# Nanobody swaps against Paenibacillaceae FtsJ

The target is cell division protein FtsJ from Paenibacillaceae, or possibly one domain of it.

Target sequence: MINVYLDDLRPRPKGFKLARTVKQCLRLIKRNKVNILSLDYDLGFGSPSGFEVVAYMIRTRRFPKIIILHTANPFGRVRMYSALKQNKPEKVPLLVRPERIYLNFFN

Starting nanobody: EVQLVESGGGLVQPGRSLTLSCAASGFSLSRSIVGWYRQAPGKQRELVAAIKKGMTFYADSVKGRFTISRDNAKNSIYLQMNSLRPEDTALYYCAAMFPEDPFQEYWGQGTQVTVSS

Predicted starting complex, target first:
Amino acid sequence: MINVYLDDLRPRPKGFKLARTVKQCLRLIKRNKVNILSLDYDLGFGSPSGFEVVAYMIRTRRFPKIIILHTANPFGRVRMYSALKQNKPEKVPLLVRPERIYLNFFN
Amino acid sequence: EVQLVESGGGLVQPGRSLTLSCAASGFSLSRSIVGWYRQAPGKQRELVAAIKKGMTFYADSVKGRFTISRDNAKNSIYLQMNSLRPEDTALYYCAAMFPEDPFQEYWGQGTQVTVSS
Repeated sequence: MINVYLDDLRPRPKGFKLARTVKQCLRLIKRNKVNILSLDYDLGFGSPSGFEVVAYMIRTRRFPKIIILHTANPFGRVRMYSALKQNKPEKVPLLVRPERIYLNFFN
Repeated sequence: EVQLVESGGGLVQPGRSLTLSCAASGFSLSRSIVGWYRQAPGKQRELVAAIKKGMTFYADSVKGRFTISRDNAKNSIYLQMNSLRPEDTALYYCAAMFPEDPFQEYWGQGTQVTVSS
């Protein structure tokens, strides 16, 4: 089981696999069981947003154990949160982190 | 038909002010989150300001200089931009989303702001 951190600029937290793009993130999700999936919204010039990963999870019903939204973009945060809250399994926690996340507490 | 139309862009000198407007038709902005984005050439599109009900957000680069406001009677959102700098030069977009329907996002076509001597 792996932890995945989707962010185009920030360094990955300890214990996480890094995805810089939606394509990289989806590749990790398709090939692995995911414990923590931590998503940014804005992923750079011309790139699809982190919402596409949310859409994938909902369409396929493939969810991690825990979902974190770490974007500082309140527009993207509300969008991703609303879609997940309406569609995720009840047992999958959804957490919001508006700042950088260093998960030293999750070994 | 749902539309967002931006206006108020232009060429201005550093230190001057502009007001951008975003007029919505076909839906009510009062039940949405609305944001102003900007994109400079070769740069990442960034959220500049957002408003949802009475709560506002500003990017650090514009905090204290820009003010977002909403006029529900005119179904419009404004961005007051004071103390403009050359680095504020960008195409400015209005965007809206209803939390009840998060898969649907609405965007305007943008208005250009150029800050130059």

The site is largely helical. Target P74, F75 and V78 form a hydrophobic patch, and target F51, A55 and I58 form a second. Nearby, target R79 and Q86 offer hydrogen bonds to the binder's CDR3 loop.

All structures and binding outcomes here are computed predictions, and none comes from an assay. Numbering is sequential along each chain and follows no antibody scheme. Each trial is compared with the baseline, the best design up to that point.

## Trial 1: F57Y/P102E

Binder F57, in CDR2, rests on target P74. P102, in CDR3, lies against target R79, S82, A83 and Q86, with a backbone hydrogen bond to R79. With both swapped, predicted binding deteriorates sharply, and the starting design stays.

No reliable pose emerges. Losing proline's rigid ring may loosen CDR3, but the swaps cannot be separated.

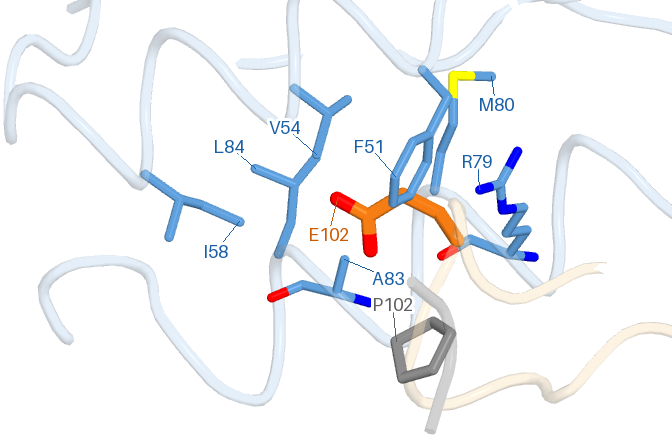
P102E overlaid on the earlier pose, with the old side chain gray, the new one orange, and target residues including F51, R79 and A83 blue. Throughout, dashed lines are the polar contacts of just the one model drawn; the text follows the consensus of the predictions, so the two can differ.

## Trial 2: F103V/E105Q

In CDR3, F103 contacts target F51, A55 and I58, and its backbone bonds to R79. Binder E105 touches target F75, hydrogen-bonds to Y41 and forms a salt bridge with R79. The computed effect on binding is strongly unfavorable, so neither swap is kept.

The variant cannot be placed with confidence. Shrinking a hydrophobic side chain while removing a charge plausibly weakens two attachments at once.

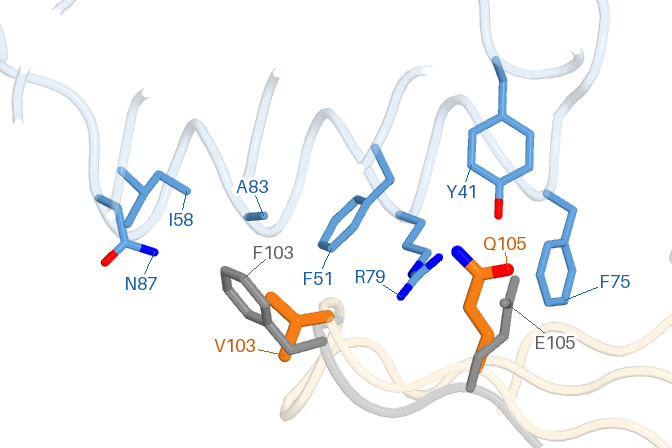
F103V/E105Q overlaid on the earlier pose, near target Y41, F51, I58, F75 and R79.

## Trial 3: K52R/M55A

In CDR2, K52 only grazes target V78, and M55 has no stable partner. The variant is predicted to bind better and becomes the baseline.

R52 lies against target F105 and hydrogen-bonds to its backbone, while binder A55 meets target N104 and F105. Framework Q44 gains a bond to the backbone of target G44. The benefit probably comes from engaging the target's C-terminal end, though neither swap is tested alone.

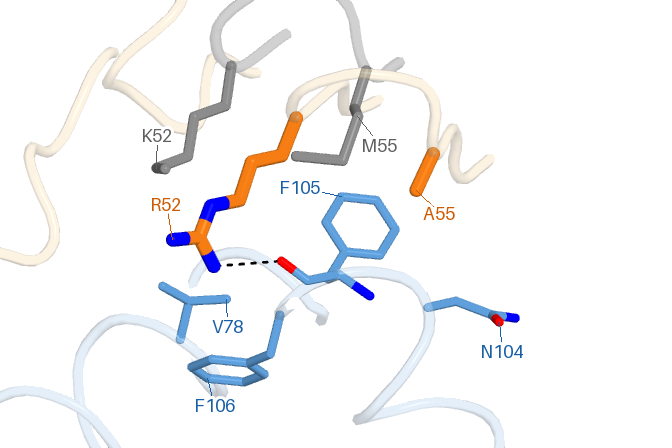
K52R/M55A beside target V78, N104, F105 and F106.

## Trial 4: K53G/E100A/F103L/E105Q

CDR2's K53 bonds to the backbone of target N107, and CDR3's E100 brushes target Q86. Binder F103 covers the target's F51 patch, while E105 contacts target F75 and pairs with R79. These swaps greatly lower modelled affinity and are discarded.

There is no dependable pose to inspect. Disturbing both loops together may remove too much support.

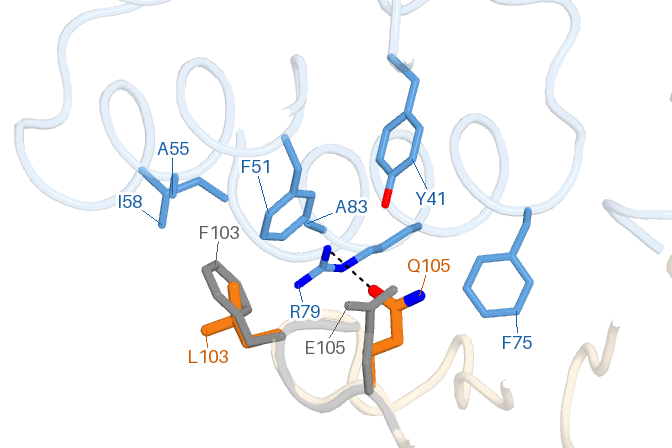
F103L/E105Q with target Y41, F51, A55, I58, F75 and R79.

## Trial 5: M97V/E105M

M97, in CDR3, touches target F75, V78 and R79. Binder E105 shares F75 and supplies the salt bridge to R79. In the prediction, this pair improves on the baseline and is carried forward.

V97 and M105 both contact target F75 and R79. Binder Y37 and L47 pick up F75, and binder I33 reaches target P74, although L47 leaves target N73. The salt bridge appears dispensable here, perhaps because nonpolar side chains settle better around F75.

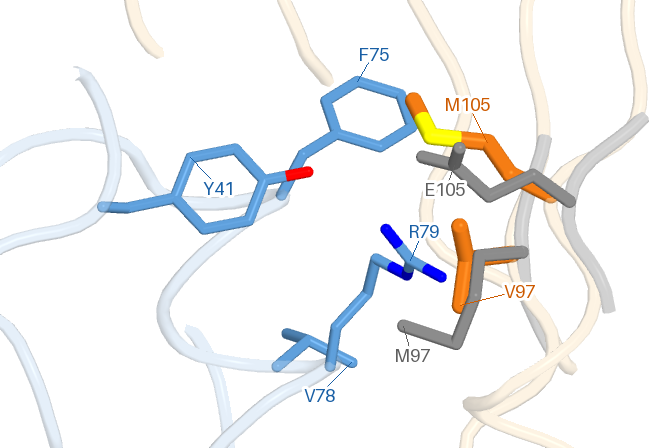
M97V/E105M beside target Y41, F75, V78 and R79.

## Trial 6: T56L/F57Y/F103V/M105L

In CDR2, T56 skims target F105, and F57 contacts target P74 and F105. Binder F103 spans target F51, A55, I58 and A83, and M105 meets target F75 and R79. The expected outcome is a steep decline in binding, so the baseline stands.

The CDR2 contacts persist. V103 keeps its backbone bond but loses its packing, and L105 loses target R79, which suggests that the cost lies in CDR3.

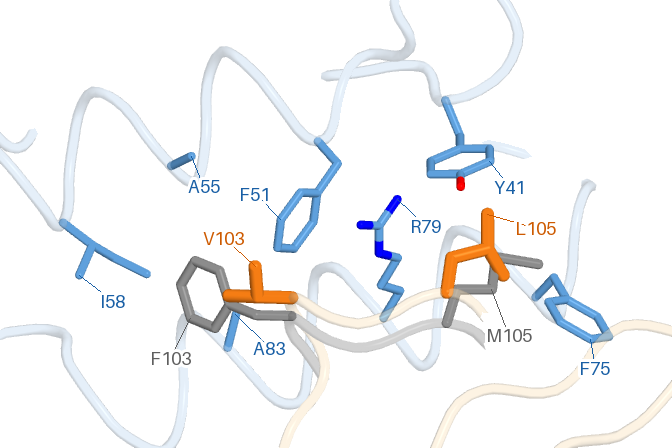
F103V/M105L with target F51, A55, I58, F75, R79 and A83.

## Trial 7: V34M/P102L

V34, in CDR1, has only marginal contact with target F75. Binder P102 sits against target R79, S82 and A83. Binding is predicted to deteriorate greatly, and the pair is dropped.

M34 remains marginal. L102 keeps the backbone bond to target R79 but no longer packs against it. Binder P99 also loses its bond to target Q86, and F103 loses target A83. Proline probably holds the loop in a shape that serves its neighbors.

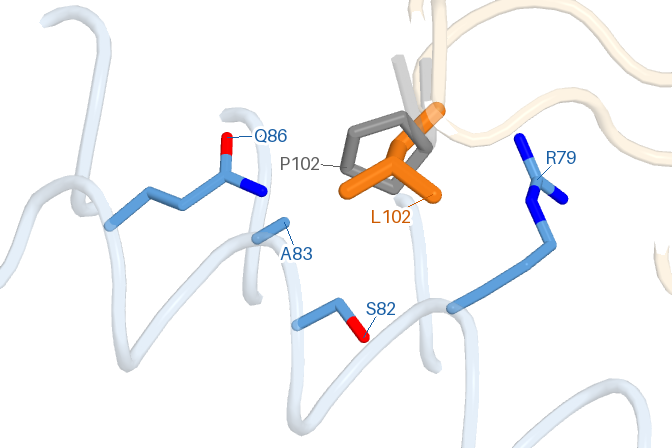
P102L beside target R79, S82, A83 and Q86.

## Trial 8: F57H/F103V

Binder F57 lies against target P74 and F105, while F103 covers the target's F51 patch. The modelled effect on binding is unfavorable, and the baseline is unchanged.

H57 retains both partners. V103 keeps the backbone bond and target F51 but loses A55, I58 and A83. Valine seems too short to span this surface.

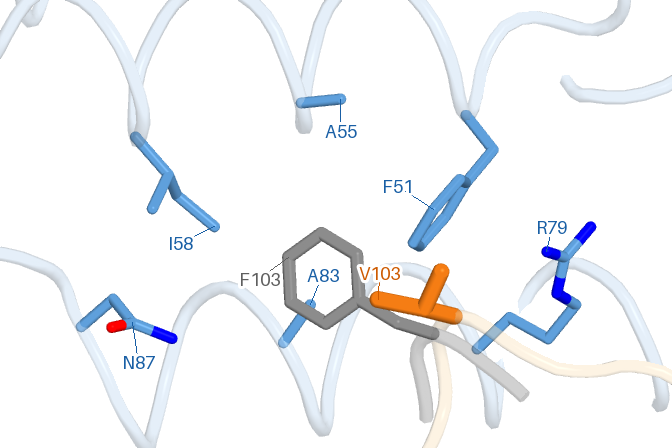
F103V with target F51, A55, I58, R79 and A83.

## Trial 9: F103T/M105G

Binder F103 and M105 together cover the target's F51 patch, F75 and R79. This variant is one to drop, with far weaker predicted binding.

Its placement is uncertain. Threonine is small and polar, and glycine has no side chain, so much of CDR3's hydrophobic contact is presumably gone.

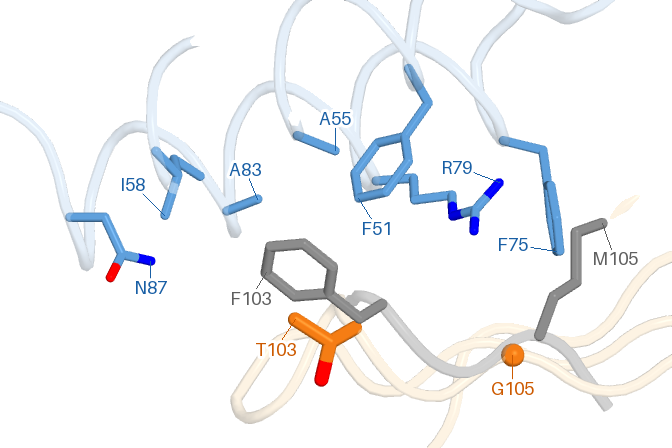
F103T/M105G near target F51, A55, I58, F75 and R79.

## Trial 10: T56L/M105Q

Binder T56 scarcely reaches target F105, whereas M105 rests against target F75 and R79. The pair cuts computed affinity sharply and is not retained.

L56 stays peripheral, and Q105 only brushes target Y41, F75 and R79. The likelier cause is glutamine, whose amide offers neither methionine's nonpolar surface nor glutamate's charge.

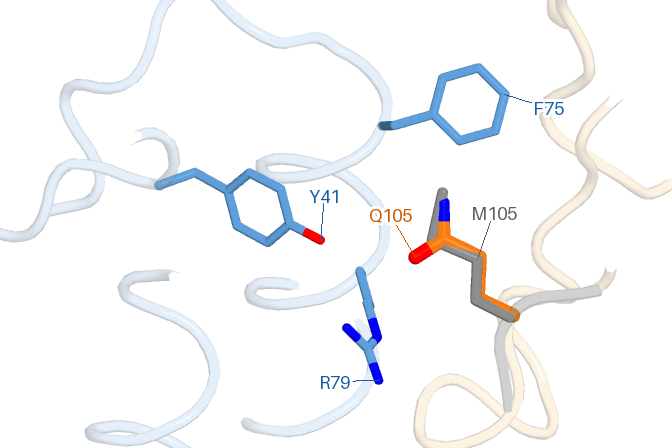
M105Q beside target Y41, F75 and R79.

## Trial 11: A95F/P102Q

A95, at the base of CDR3, touches target F75. Binder P102 lies along target R79, S82 and A83. The prediction is a large regression from the baseline, which stays in place.

No trustworthy pose is found. Phenylalanine could crowd target F75, glutamine could relax the loop, or both.

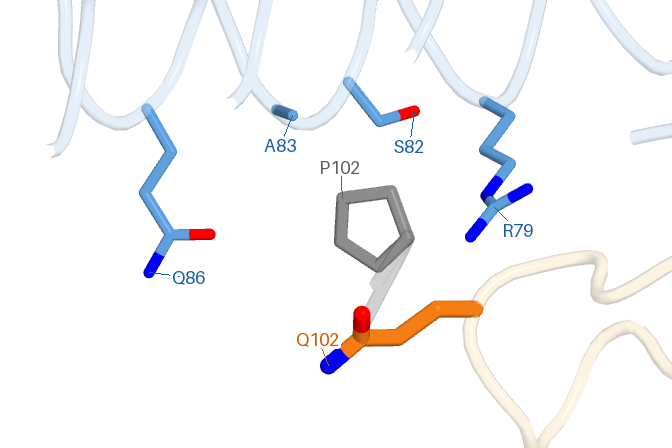
P102Q with target R79, S82, A83 and Q86.

## Trial 12: F103L/M105L

Binder F103 reaches target F51, A55, I58 and A83, and M105 contacts target F75 and R79. With leucine at both positions, expected binding declines steeply, and the swaps are set aside.

L105 keeps both partners, but L103 retains only target F51 and the backbone bond to R79. Hydrophobicity alone seems insufficient at 103, where a broad, flat ring reaches further.

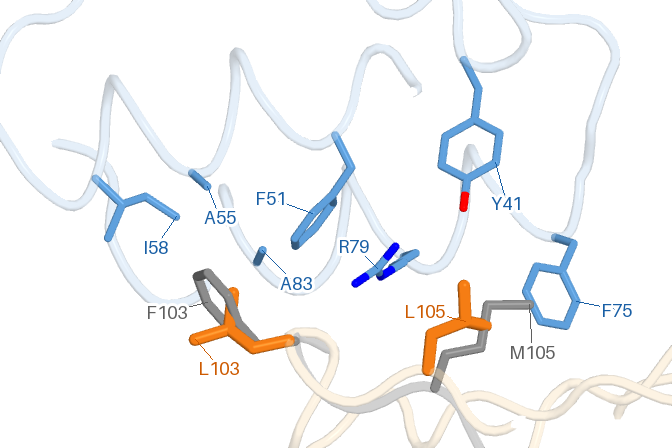
F103L/M105L near target F51, A55, I58, F75, R79 and A83.

## Trial 13: F57D/F103Y

Binder F57 contacts target P74 and F105, and F103 occupies the target's F51 patch. Modelled binding deteriorates severely, so the baseline holds.

D57 loses target P74, and binder A55 loses target F105. Y103 keeps its backbone bond but packs only against target F51. A charge at 57 and a hydroxyl at 103 may each suit these nonpolar surfaces poorly.

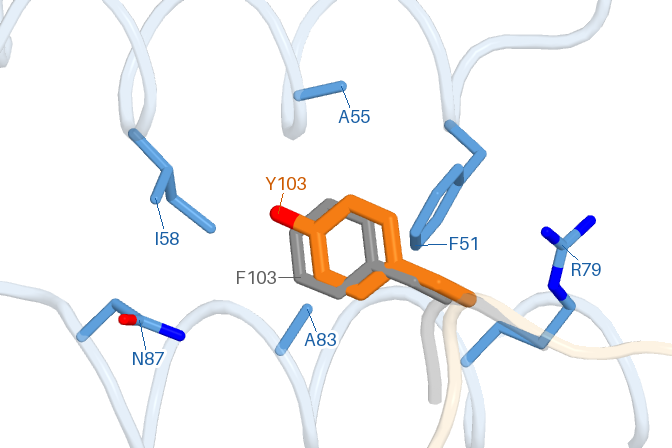
F103Y beside target F51, A55, I58, R79 and A83.

## Trial 14: I33L/V34M/F57H/A95L

I33, in CDR1, touches target P74, F75, V78 and F105. Binder V34 grazes target F75, A95 rests against it, and F57 meets target P74 and F105. The predicted effect on binding is favorable, and all four swaps enter the baseline.

Each new residue keeps its predecessor's partners. Binder L47 regains target N73, while M105 loses target F75. Leucine at 95 may fill the space beside F75 more fully, but the contacts do not clearly explain the gain or single out a swap.

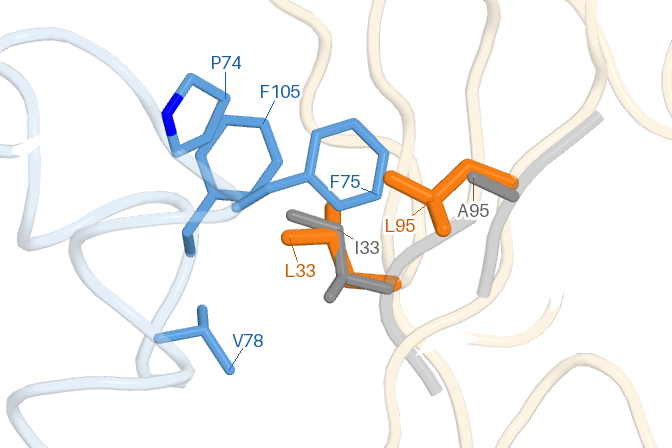
I33L/A95L with target P74, F75, V78 and F105.

## Trial 15: M34V/A50M/I51A/A55I

Binder M34 skims target F75. In CDR2, A50 contacts target P74, F75 and F105, while binder I51 brushes F105 and binder A55 rests on it. The variant is computed to bind far worse and is dropped.

M50 and H57 reach target Y102, I55 adds target N104, and K53 bonds to the backbone of target N107. However, L33 loses target P74, L47 loses target N73, and Q44 loses its bond to the backbone of target F45. A bulkier CDR2 may shift the binder toward the target's C-terminal end at the expense of more useful contacts.

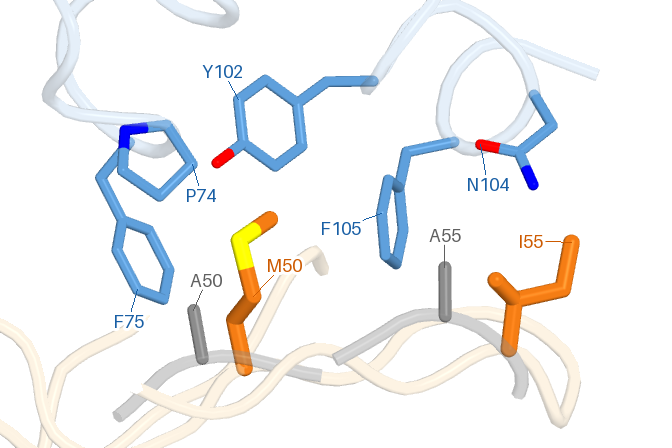
A50M/A55I beside target P74, F75, Y102, N104 and F105.

## Trial 16: L95A/P99A/P102L/F103G

Within CDR3, L95 contacts target F75, and P99 touches target V78 and bonds to Q86. P102 follows the target helix from R79 to Q86, and F103 covers the target's F51 patch. These swaps lower predicted affinity drastically and are rejected.

The complex has no convincing pose. Removing both prolines and the aromatic ring probably costs the loop its shape as well as its packing.

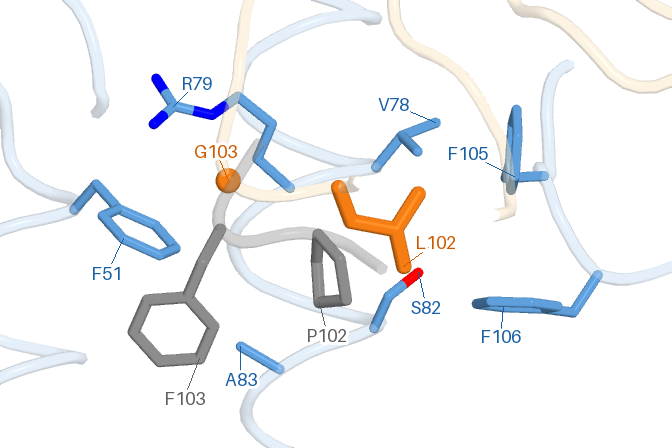
P102L/F103G with target F51, V78, R79, S82 and A83.

## The resulting design

The best design comes from trial 14 and carries I33L/V34M/K52R/M55A/F57H/A95L/M97V/E105M. It is predicted to bind far better than the start, with a confidently modelled interface.

Final sequence: EVQLVESGGGLVQPGRSLTLSCAASGFSLSRSLMGWYRQAPGKQRELVAAIRKGATHYADSVKGRFTISRDNAKNSIYLQMNSLRPEDTALYYCLAVFPEDPFQMYWGQGTQVTVSS

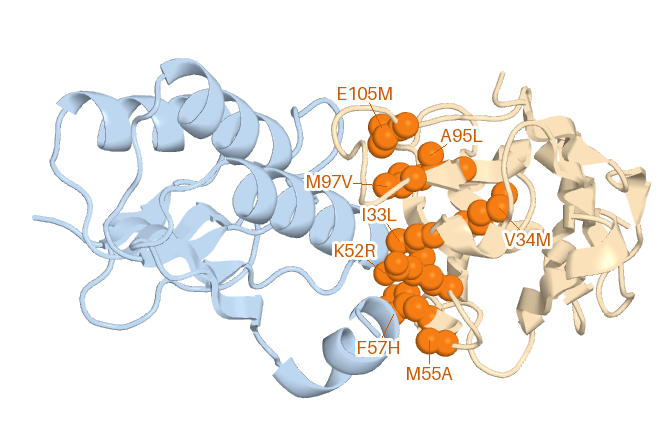
The whole final complex, with the target pale blue, the binder pale orange, and side chains that differ from the start as orange spheres.

## What this target wants from a binder

The predictions favor phenylalanine at binder 103, spanning target F51, A55, I58 and A83, and proline at 102, with both backbones bonded to target R79. Every variant replacing either fares worse, although each also carries other swaps. Binder P99 adds a backbone bond to target Q86.

Around target P74 and F75, they favor nonpolar side chains of modest size: binder L33, L47, A50, L95 and V97. Methionine at binder 105 serves against target R79 without a salt bridge. Framework Y37 and Q44 supply hydrogen bonds to target N73 and the F45 backbone. In CDR2, R52, a small A55 and a ring at 57 engage target F105.

The predictions argue against smaller or more polar residues at binder 103, loss of proline at 102, and glutamine or glycine at 105. Aspartate at 57 and added bulk at 50 and 55 are also suspect, since they accompany lost contact with target P74.